Researcher: The target is an MPN domain-containing protein from a Gemmatimonadota bacterium.

Target sequence: MYRAHRRRSEALRPVWVRLIKEVDPSQPEPVQVRGPQDAVNLLRERAARELIEVFYVIALNSQSRVIAIQEVTRGILNSSLVHPREVFRLAIAFGAAGIIVAHNHPSGDPTPSADDRAITRQLVDAGRLLDIPVYDHLILGAARYLSFAEAGLL

Starting binder: SSSSDVVYSEEEIYELAERIREFGFDVEILYDEEDNIILIVDPVPNEDGTMSGQLFTFDEEGRQTTFRGILEEIERQ

Here is the predicted structure of the unmutated complex.
Amino acid sequence: MYRAHRRRSEALRPVWVRLIKEVDPSQPEPVQVRGPQDAVNLLRERAARELIEVFYVIALNSQSRVIAIQEVTRGILNSSLVHPREVFRLAIAFGAAGIIVAHNHPSGDPTPSADDRAITRQLVDAGRLLDIPVYDHLILGAARYLSFAEAGLL
Amino acid sequence: SSSSDVVYSEEEIYELAERIREFGFDVEILYDEEDNIILIVDPVPNEDGTMSGQLFTFDEEGRQTTFRGILEEIERQ
């Protein structure tokens, strides 16, 4: 049987595969994230120690339980330092259902910058394509935080 | 809308792969035993010769399903 694939446009020999296993990341964790405050509680102590901006990712399973927490980058945050591949790396590796991203403002003021908004849009767009939604972006100030989701900014 | 509600034509699947690559991900286009397209994002070779990655599969109607999985390369008959 001849195939009607787009062989010409790819110019390479096709690779055929068989699915062996669907990986289930359901290993239980005690921590469930039901809202922004839960995610803040996971990060507050480590973020409070930082004198510079640090960008964090919380990877969650389909039951909103924490699979992993990772620091992705340090320093002045903008779209050239926050790369979608690095943000999603652990989520892809562990089969996360979605992620929450967060960073601190050492000034204590959680108001989003233009760069914070641009980074958020970029990551939300990447997550939509990957089918790993970004549930929220949290900005951690001194005693306060801002949730992009709660603020209608996602 | 969520990606699970989206229906893809074959051409749209190739376009999806390119859009994902534009964000900096590695994407390979693979075929199952029935010649349906599978996308694998950021594939990692395992010691036993299989590959792990985030898989995009598509049903007869083009509806996408996404999950982490393990694939083995097979020979064409």
């Amino acid at each position: 049987m001849y195939r009607a694939h787009r062989r010409r446009s790819e110019a390479l020999r096709p690779v055929w595969v068989r699915l062996i296993k669907e990986v289930d990341p359901s290993q239980p964790e005690p921590v469930q994230v039901r809202g922004p405050q839960d995610a803040v509680n996971l990060l507050r102590e480590r973020a409070a120690r930082e004198l510079i901006e640090v960008f964090y990712v919380i990877a969650l399973n389909s039951q909103s339980r924490v699979i992993a927490i990772q620091e992705v980058t340090r320093g002045i945050l903008n779209s050239s330092l926050v790369h979608p591949r690095e943000v999603f790396r652990l989520a892809i590796a562990f089969g996360a259902a979605g992620i929450i991203v967060a960073h601190n403002h050492p000034s204590g003021d959680p108001t989003p910058s233009a760069d914070d908004r641009a980074i958020t849009r970029q990551l939300v767009d990447a997550g939509r394509l990957l089918d790993i939604p970004v549930y929220d972006h949290l900005i951690l100030g001194a005693a306060r935080y801002l949730s992009f989701a709660e603020a209608g900014l996602l | 809308s969520s990606s699970s509600d989206v229906v893809y034509s074959e051409e749209e699947i190739y376009e999806l792969a390119e859009r994902i690559r534009e964000f900096g991900f590695d994407v390979e286009i693979l075929y199952d035993e029935e010649d349906n397209i599978i996308l694998i994002v950021d594939p990692v070779p395992n010691e036993d010769g299989t590959m792990s990655g985030q898989l995009f599969t598509f049903d007869e109607e083009g509806r996408q399903t996404t999950f982490r999985g393990i694939l083995e390369e097979i020979e064409r008959q």

Modeller: Every structure here is predicted, and every binding outcome is computed from those structures rather than measured.

Researcher: The first trial makes the binder mutations F23V and I74F. Which binds more strongly, the variant or the start?

Modeller: The start, by prediction. Its helix residue F23 lies against target P84, Q122, D125, A126 and L129, and its loop residue I74 against target W16, V17 and R18. The variant has no reliable placement, and either mutation could be responsible.

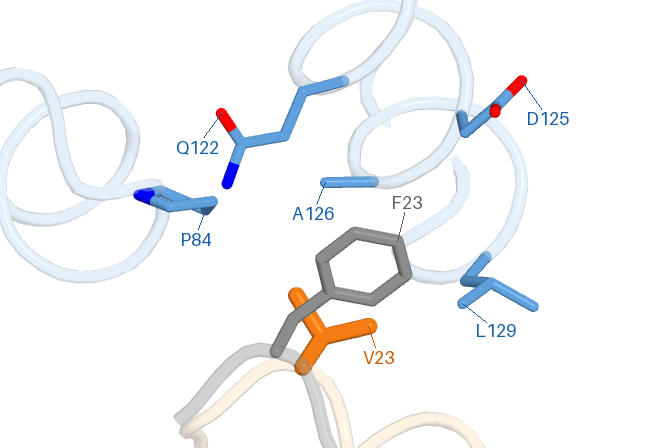
F23V beside target P84, D125 and L129, with the old side chain gray, the new one orange and target residues blue. Throughout, dashed lines are the polar contacts of just the one model drawn; the text goes by what most predictions agree on, which may be fewer bonds.

Researcher: Does R68E improve complementarity?

Modeller: No, predicted binding worsens. R68, in the binder's last strand, pairs with target V23 and hydrogen-bonds to the backbone of target I92 and A93. Glutamate cannot donate to backbone carbonyls, which may be why no dependable complex emerges.

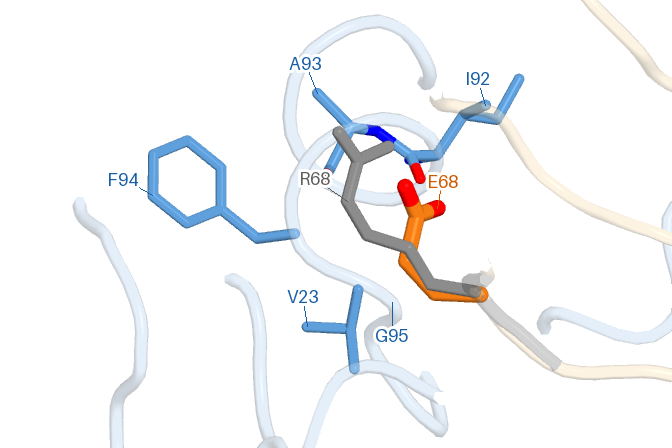
R68E with target V23, I92 and A93.

Researcher: Does Y31N with Q54N favour binding or disfavour it?

Modeller: The prediction disfavours it. Binder strand residue Y31 covers target P14 and W16, while Q54, in another strand, hydrogen-bonds to the target's L130 backbone. Asparagine is shorter than either, but the variant's position is too uncertain to show which contacts suffer.

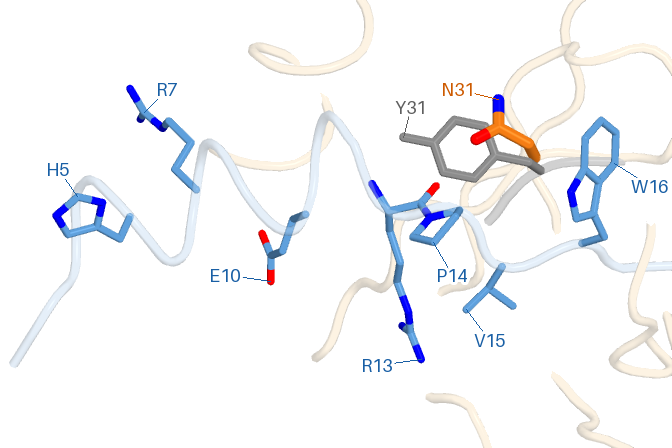
Y31N with target P14, V15 and W16.

Researcher: How does F23Y change affinity?

Modeller: It probably raises the predicted affinity, and this becomes the working design. The ring stays against target P84, D125, A126 and L129, though it leaves Q122. Binder E11 and Y14 also reach target R8, and binder L16 meets target L129. A hydroxyl may suit this partly polar patch, although it forms no hydrogen bond here.

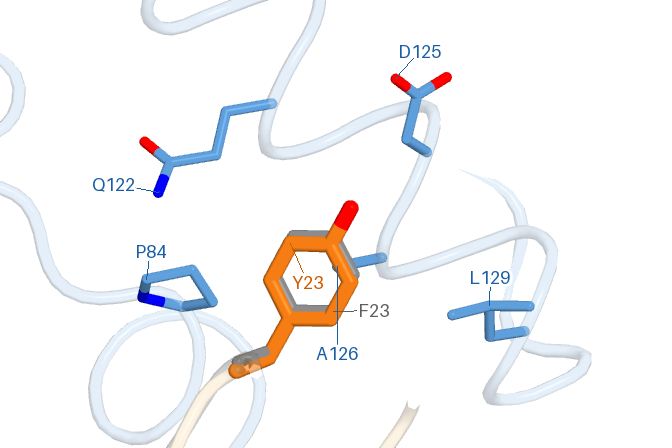
F23Y with target P84, D125, A126 and L129.

Researcher: Is binding gained or reduced with L16R?

Modeller: Gained, in the model, so R16 is kept. Leucine in this binder helix position simply touches target L129. Arginine hydrogen-bonds to that residue's backbone and forms a salt bridge with target D131. Its reach and charge plausibly outweigh the loss of the contacts with target R8.

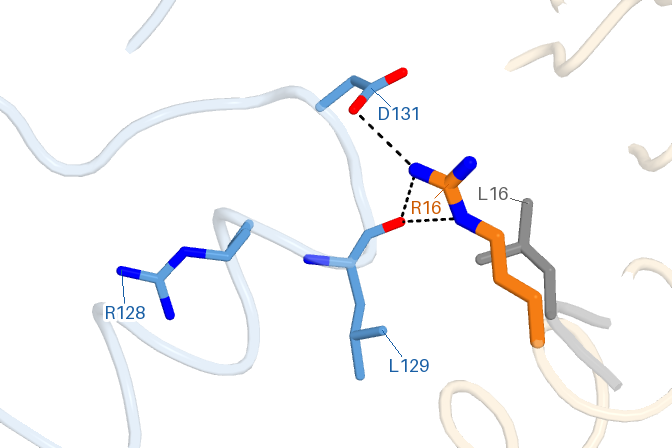
L16R with target R128, L129 and D131.

Researcher: How does F56Y rank against the working design?

Modeller: The working design is predicted to bind more strongly. Binder strand residue F56 rests against target L130 and D131. Tyrosine adds a hydrogen bond to the L130 backbone, but binder R16 loses its salt bridge with D131, so the new bond may be a poor trade.

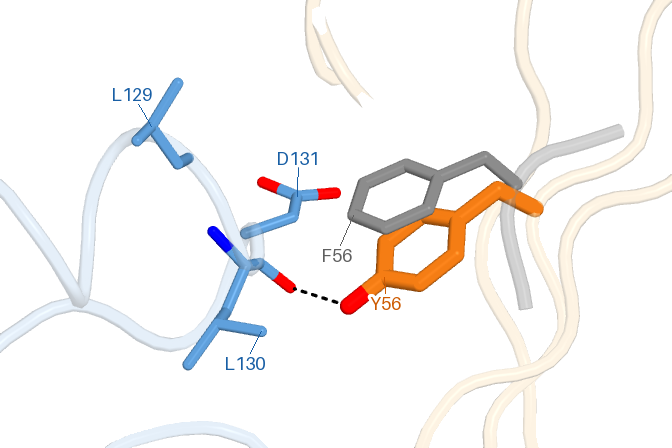
F56Y with target L129, L130 and D131.

Researcher: Do Y23W and L30F together improve the fit?

Modeller: No, modelled binding worsens greatly. The larger ring at binder position 23 exchanges target D125 for Q122, while F30, in a strand, still touches target V15 and V17. Binder R16 again loses its salt bridge. Added bulk may strain the fit, but the two effects cannot be separated.

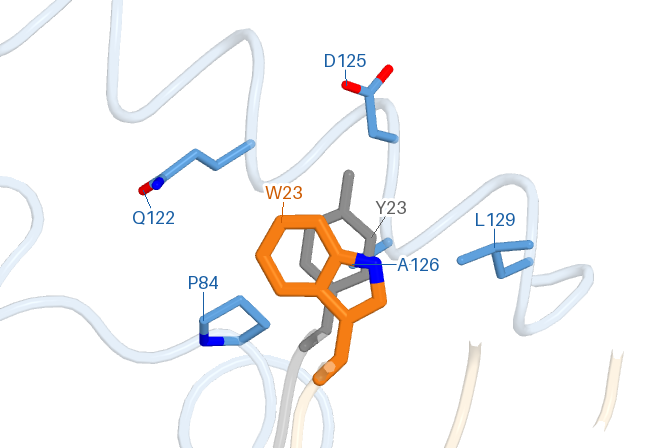
Y23W with target P84, Q122, D125 and L129.

Researcher: Does Y23F with F67Y favour binding?

Modeller: It disfavours predicted binding. Binder F23 regains target Q122, and Y67, in the last strand, keeps target L19 but trades I20 and K21 for E22. The result fits the earlier preference for tyrosine at 23, though F67Y may contribute.

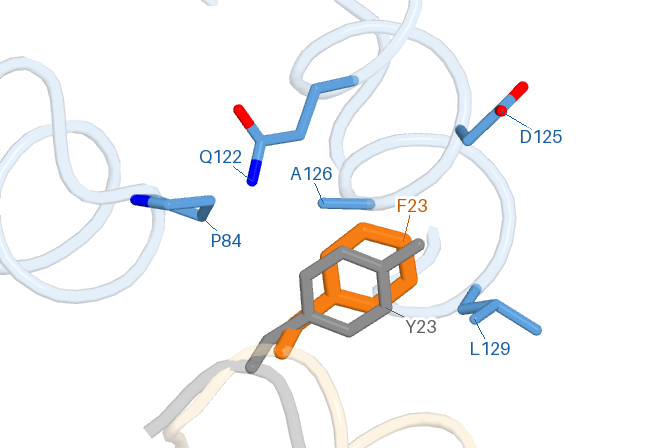
Y23F with target P84, Q122, D125 and L129.

Researcher: What does E73K do to affinity?

Modeller: It probably lowers the computed affinity. E73, in the binder's last strand, touches target V15, whereas lysine finds no lasting partner. The binder shifts, and its R16 loses the salt bridge to target D131. The local contacts do not explain that movement.

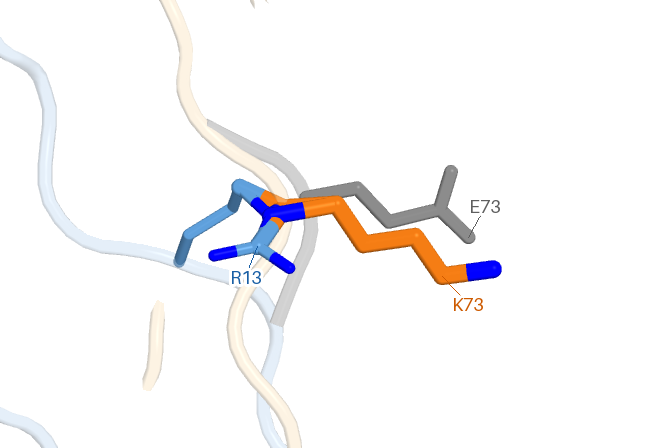
E73K near target R13, with the old binder laid onto the new pose.

Researcher: Is binding gained or reduced with S2K, D42Q, I70V and E73K together?

Modeller: Gained, by prediction, and all four join the working design. Near the binder's N-terminus, K2 hydrogen-bonds to the backbone of target A97 and D131, where serine had no steady partner. Loop residue Q42 gives up aspartate's salt bridge with target R85 and touches I92, while binder D26 takes over R85. V70 adds strand pairing with target K21, and K73 keeps target V15. No single mutation can be credited, but the gain comes despite losing binder R16's salt bridge and including E73K, which is unfavourable alone.

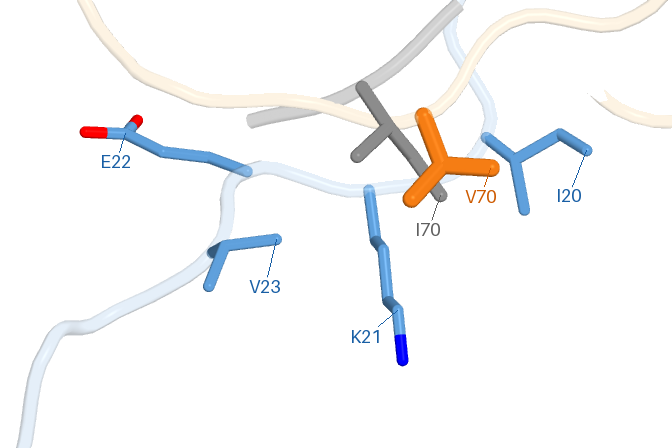
I70V with target I20, K21 and V23.

Researcher: Which binds more strongly, the working design or a variant with Y23R, L30F, L71F and R76D?

Modeller: The working design, by a wide predicted margin. Binder R23 keeps target L129 but loses P84 and A126. F30 retains target V15 and V17, strand residue F71 loses target L19, and loop residue D76 only grazes target W16. Thinner nonpolar contact at several sites is a plausible cause.

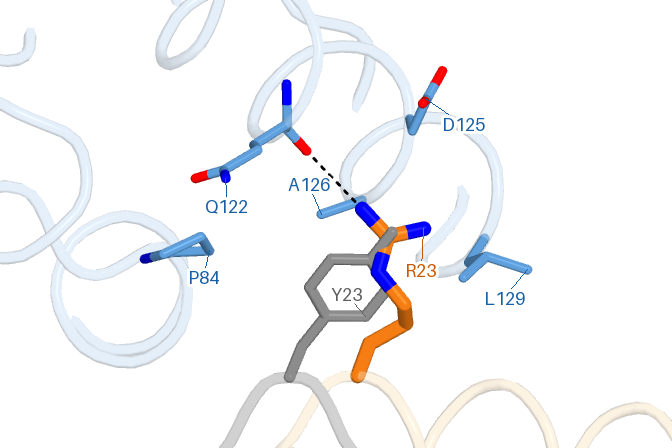
Y23R with target P84, A126 and L129.

Researcher: Does E60G improve complementarity?

Modeller: No, predicted binding worsens. Neither residue in this binder loop holds a steady target contact. Elsewhere, binder T50 leaves target I20 and binder T66 leaves target D131, although other contacts appear. Glycine may loosen the loop, but direct contacts offer no explanation.

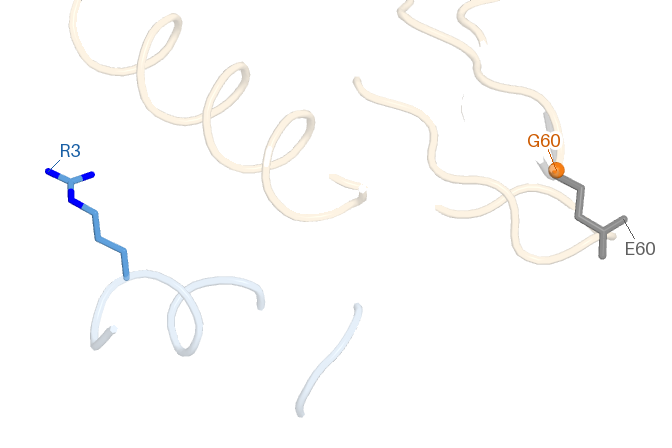
E60G near target R3.

Researcher: Do E10R, D59E, F67L and E72K favour binding or disfavour it?

Modeller: They strongly disfavour it in the model. Binder positions 10, in the helix, and 59, in a strand, have little target contact before or after. L67 only brushes target L19 and E22, which phenylalanine covers. K72 keeps its backbone pairing with target R18 but replaces a salt bridge with like charges. These last two mutations are the likelier causes, though neither is tested alone.

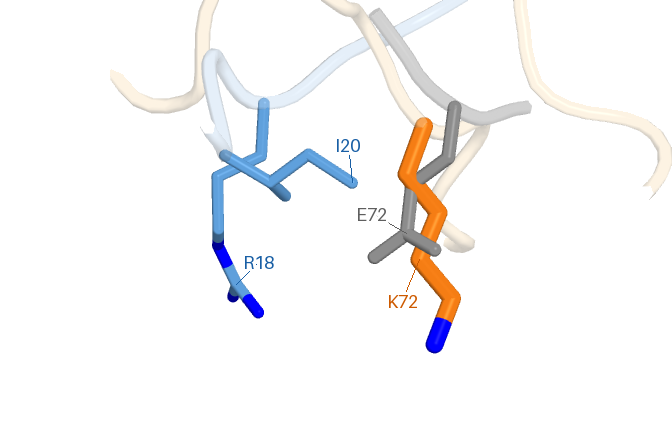
E72K with target R18 and I20.

Researcher: How do I20L and Q54L change affinity?

Modeller: They probably raise the predicted affinity, and both are kept. In the binder helix, L20 adds target L130 to its contact with L129. L54 gives up glutamine's hydrogen bond to the L130 backbone and its contact with target I132, settling against I92. Binder R19 also gains a salt bridge, and Y23 a hydrogen bond, with target D125. The pair may seat the helix better on this hydrophobic patch.

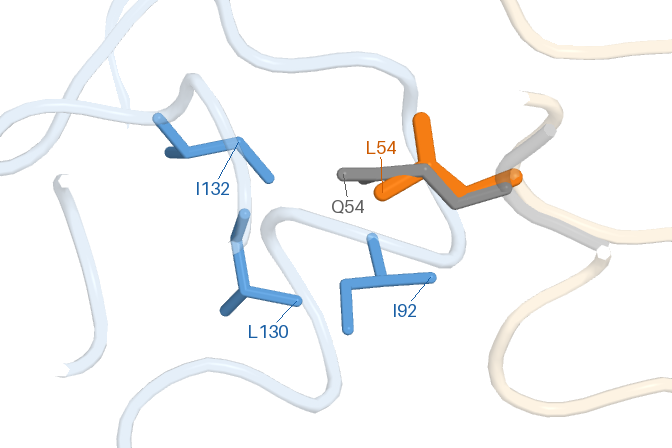
Q54L with target I92, L130 and I132.

Researcher: Is binding gained or reduced with Y14I, F25Y, L30G and F56L?

Modeller: Greatly reduced, by prediction. Binder helix residue 14 trades target R6 for L12. In the loop after the helix, Y25 hydrogen-bonds to the backbone of target P84 and R85 but loses F88. G30 loses target V17 and scarcely reaches V15, and L56 only skims target L129 and L130. Any of these could contribute.

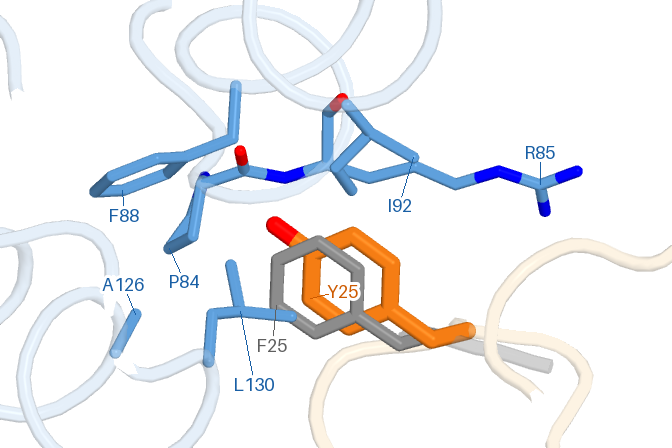
F25Y with target P84, R85, F88 and I92.

Researcher: How does F25Y alone rank against the working design?

Modeller: The working design is predicted to bind far more strongly. Binder F25 nestles among target P84, R85, F88, I92 and L130. Tyrosine hydrogen-bonds to the P84 backbone but again loses F88, suggesting that accommodating the hydroxyl pulls the ring from its hydrophobic seat. This mutation could therefore account for much of the previous trial's drop.

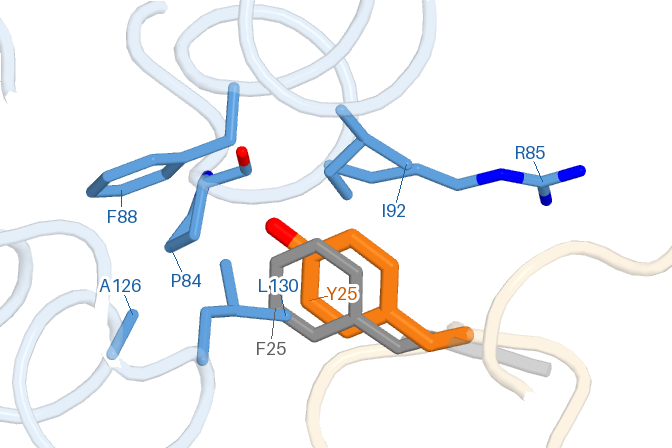
F25Y with target P84, F88, I92 and L130.

Researcher: Which design is best overall?

Modeller: The working design, carrying S2K, L16R, I20L, F23Y, D42Q, Q54L, I70V and E73K. It is predicted to bind far better than the start, with a confidently modelled interface.

Final binder: SKSSDVVYSEEEIYERAERLREYGFDVEILYDEEDNIILIVQPVPNEDGTMSGLLFTFDEEGRQTTFRGVLEKIERQ

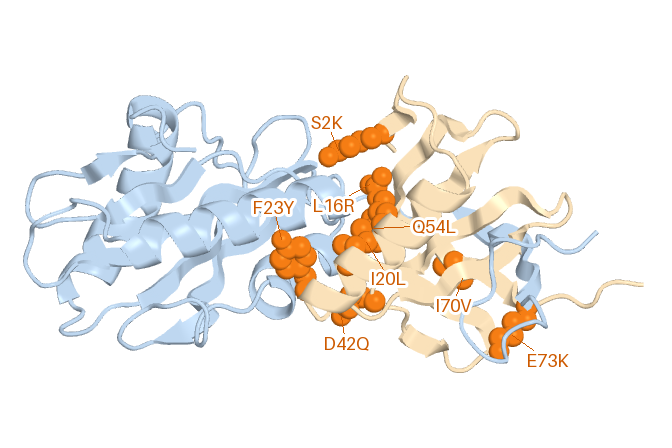
The final complex, target pale blue and binder pale orange, with side chains that differ from the start as orange spheres.

Researcher: What does this target want from a binder?

Modeller: The predictions favour a binder that pairs with the target's strand and covers its neighbouring helices. Binder Y31, R68, V70, E72 and I74 make backbone hydrogen bonds along target V15 to V23. Arginine suits position 68, where it can donate to the target's backbone. Glutamate at 72, facing target R18, and nonpolar L30, F67 and L71 also look worth keeping, though they change only in combinations.

On the helical face, the predictions favour phenylalanine at binder positions 25 and 56, tyrosine at 23 beside target D125, and arginine at 16 near the L129 backbone. Leucines at 20 and 54 help as a pair, and lysine at 2 belongs to a favourable group.

They argue against glutamate at 68, glycine at 60, and a hydroxyl at 56 or especially 25, where a new hydrogen bond comes with weaker predicted binding. Changing phenylalanine to tyrosine appears to help at a partly polar edge and to hurt where the ring already fits a hydrophobic site.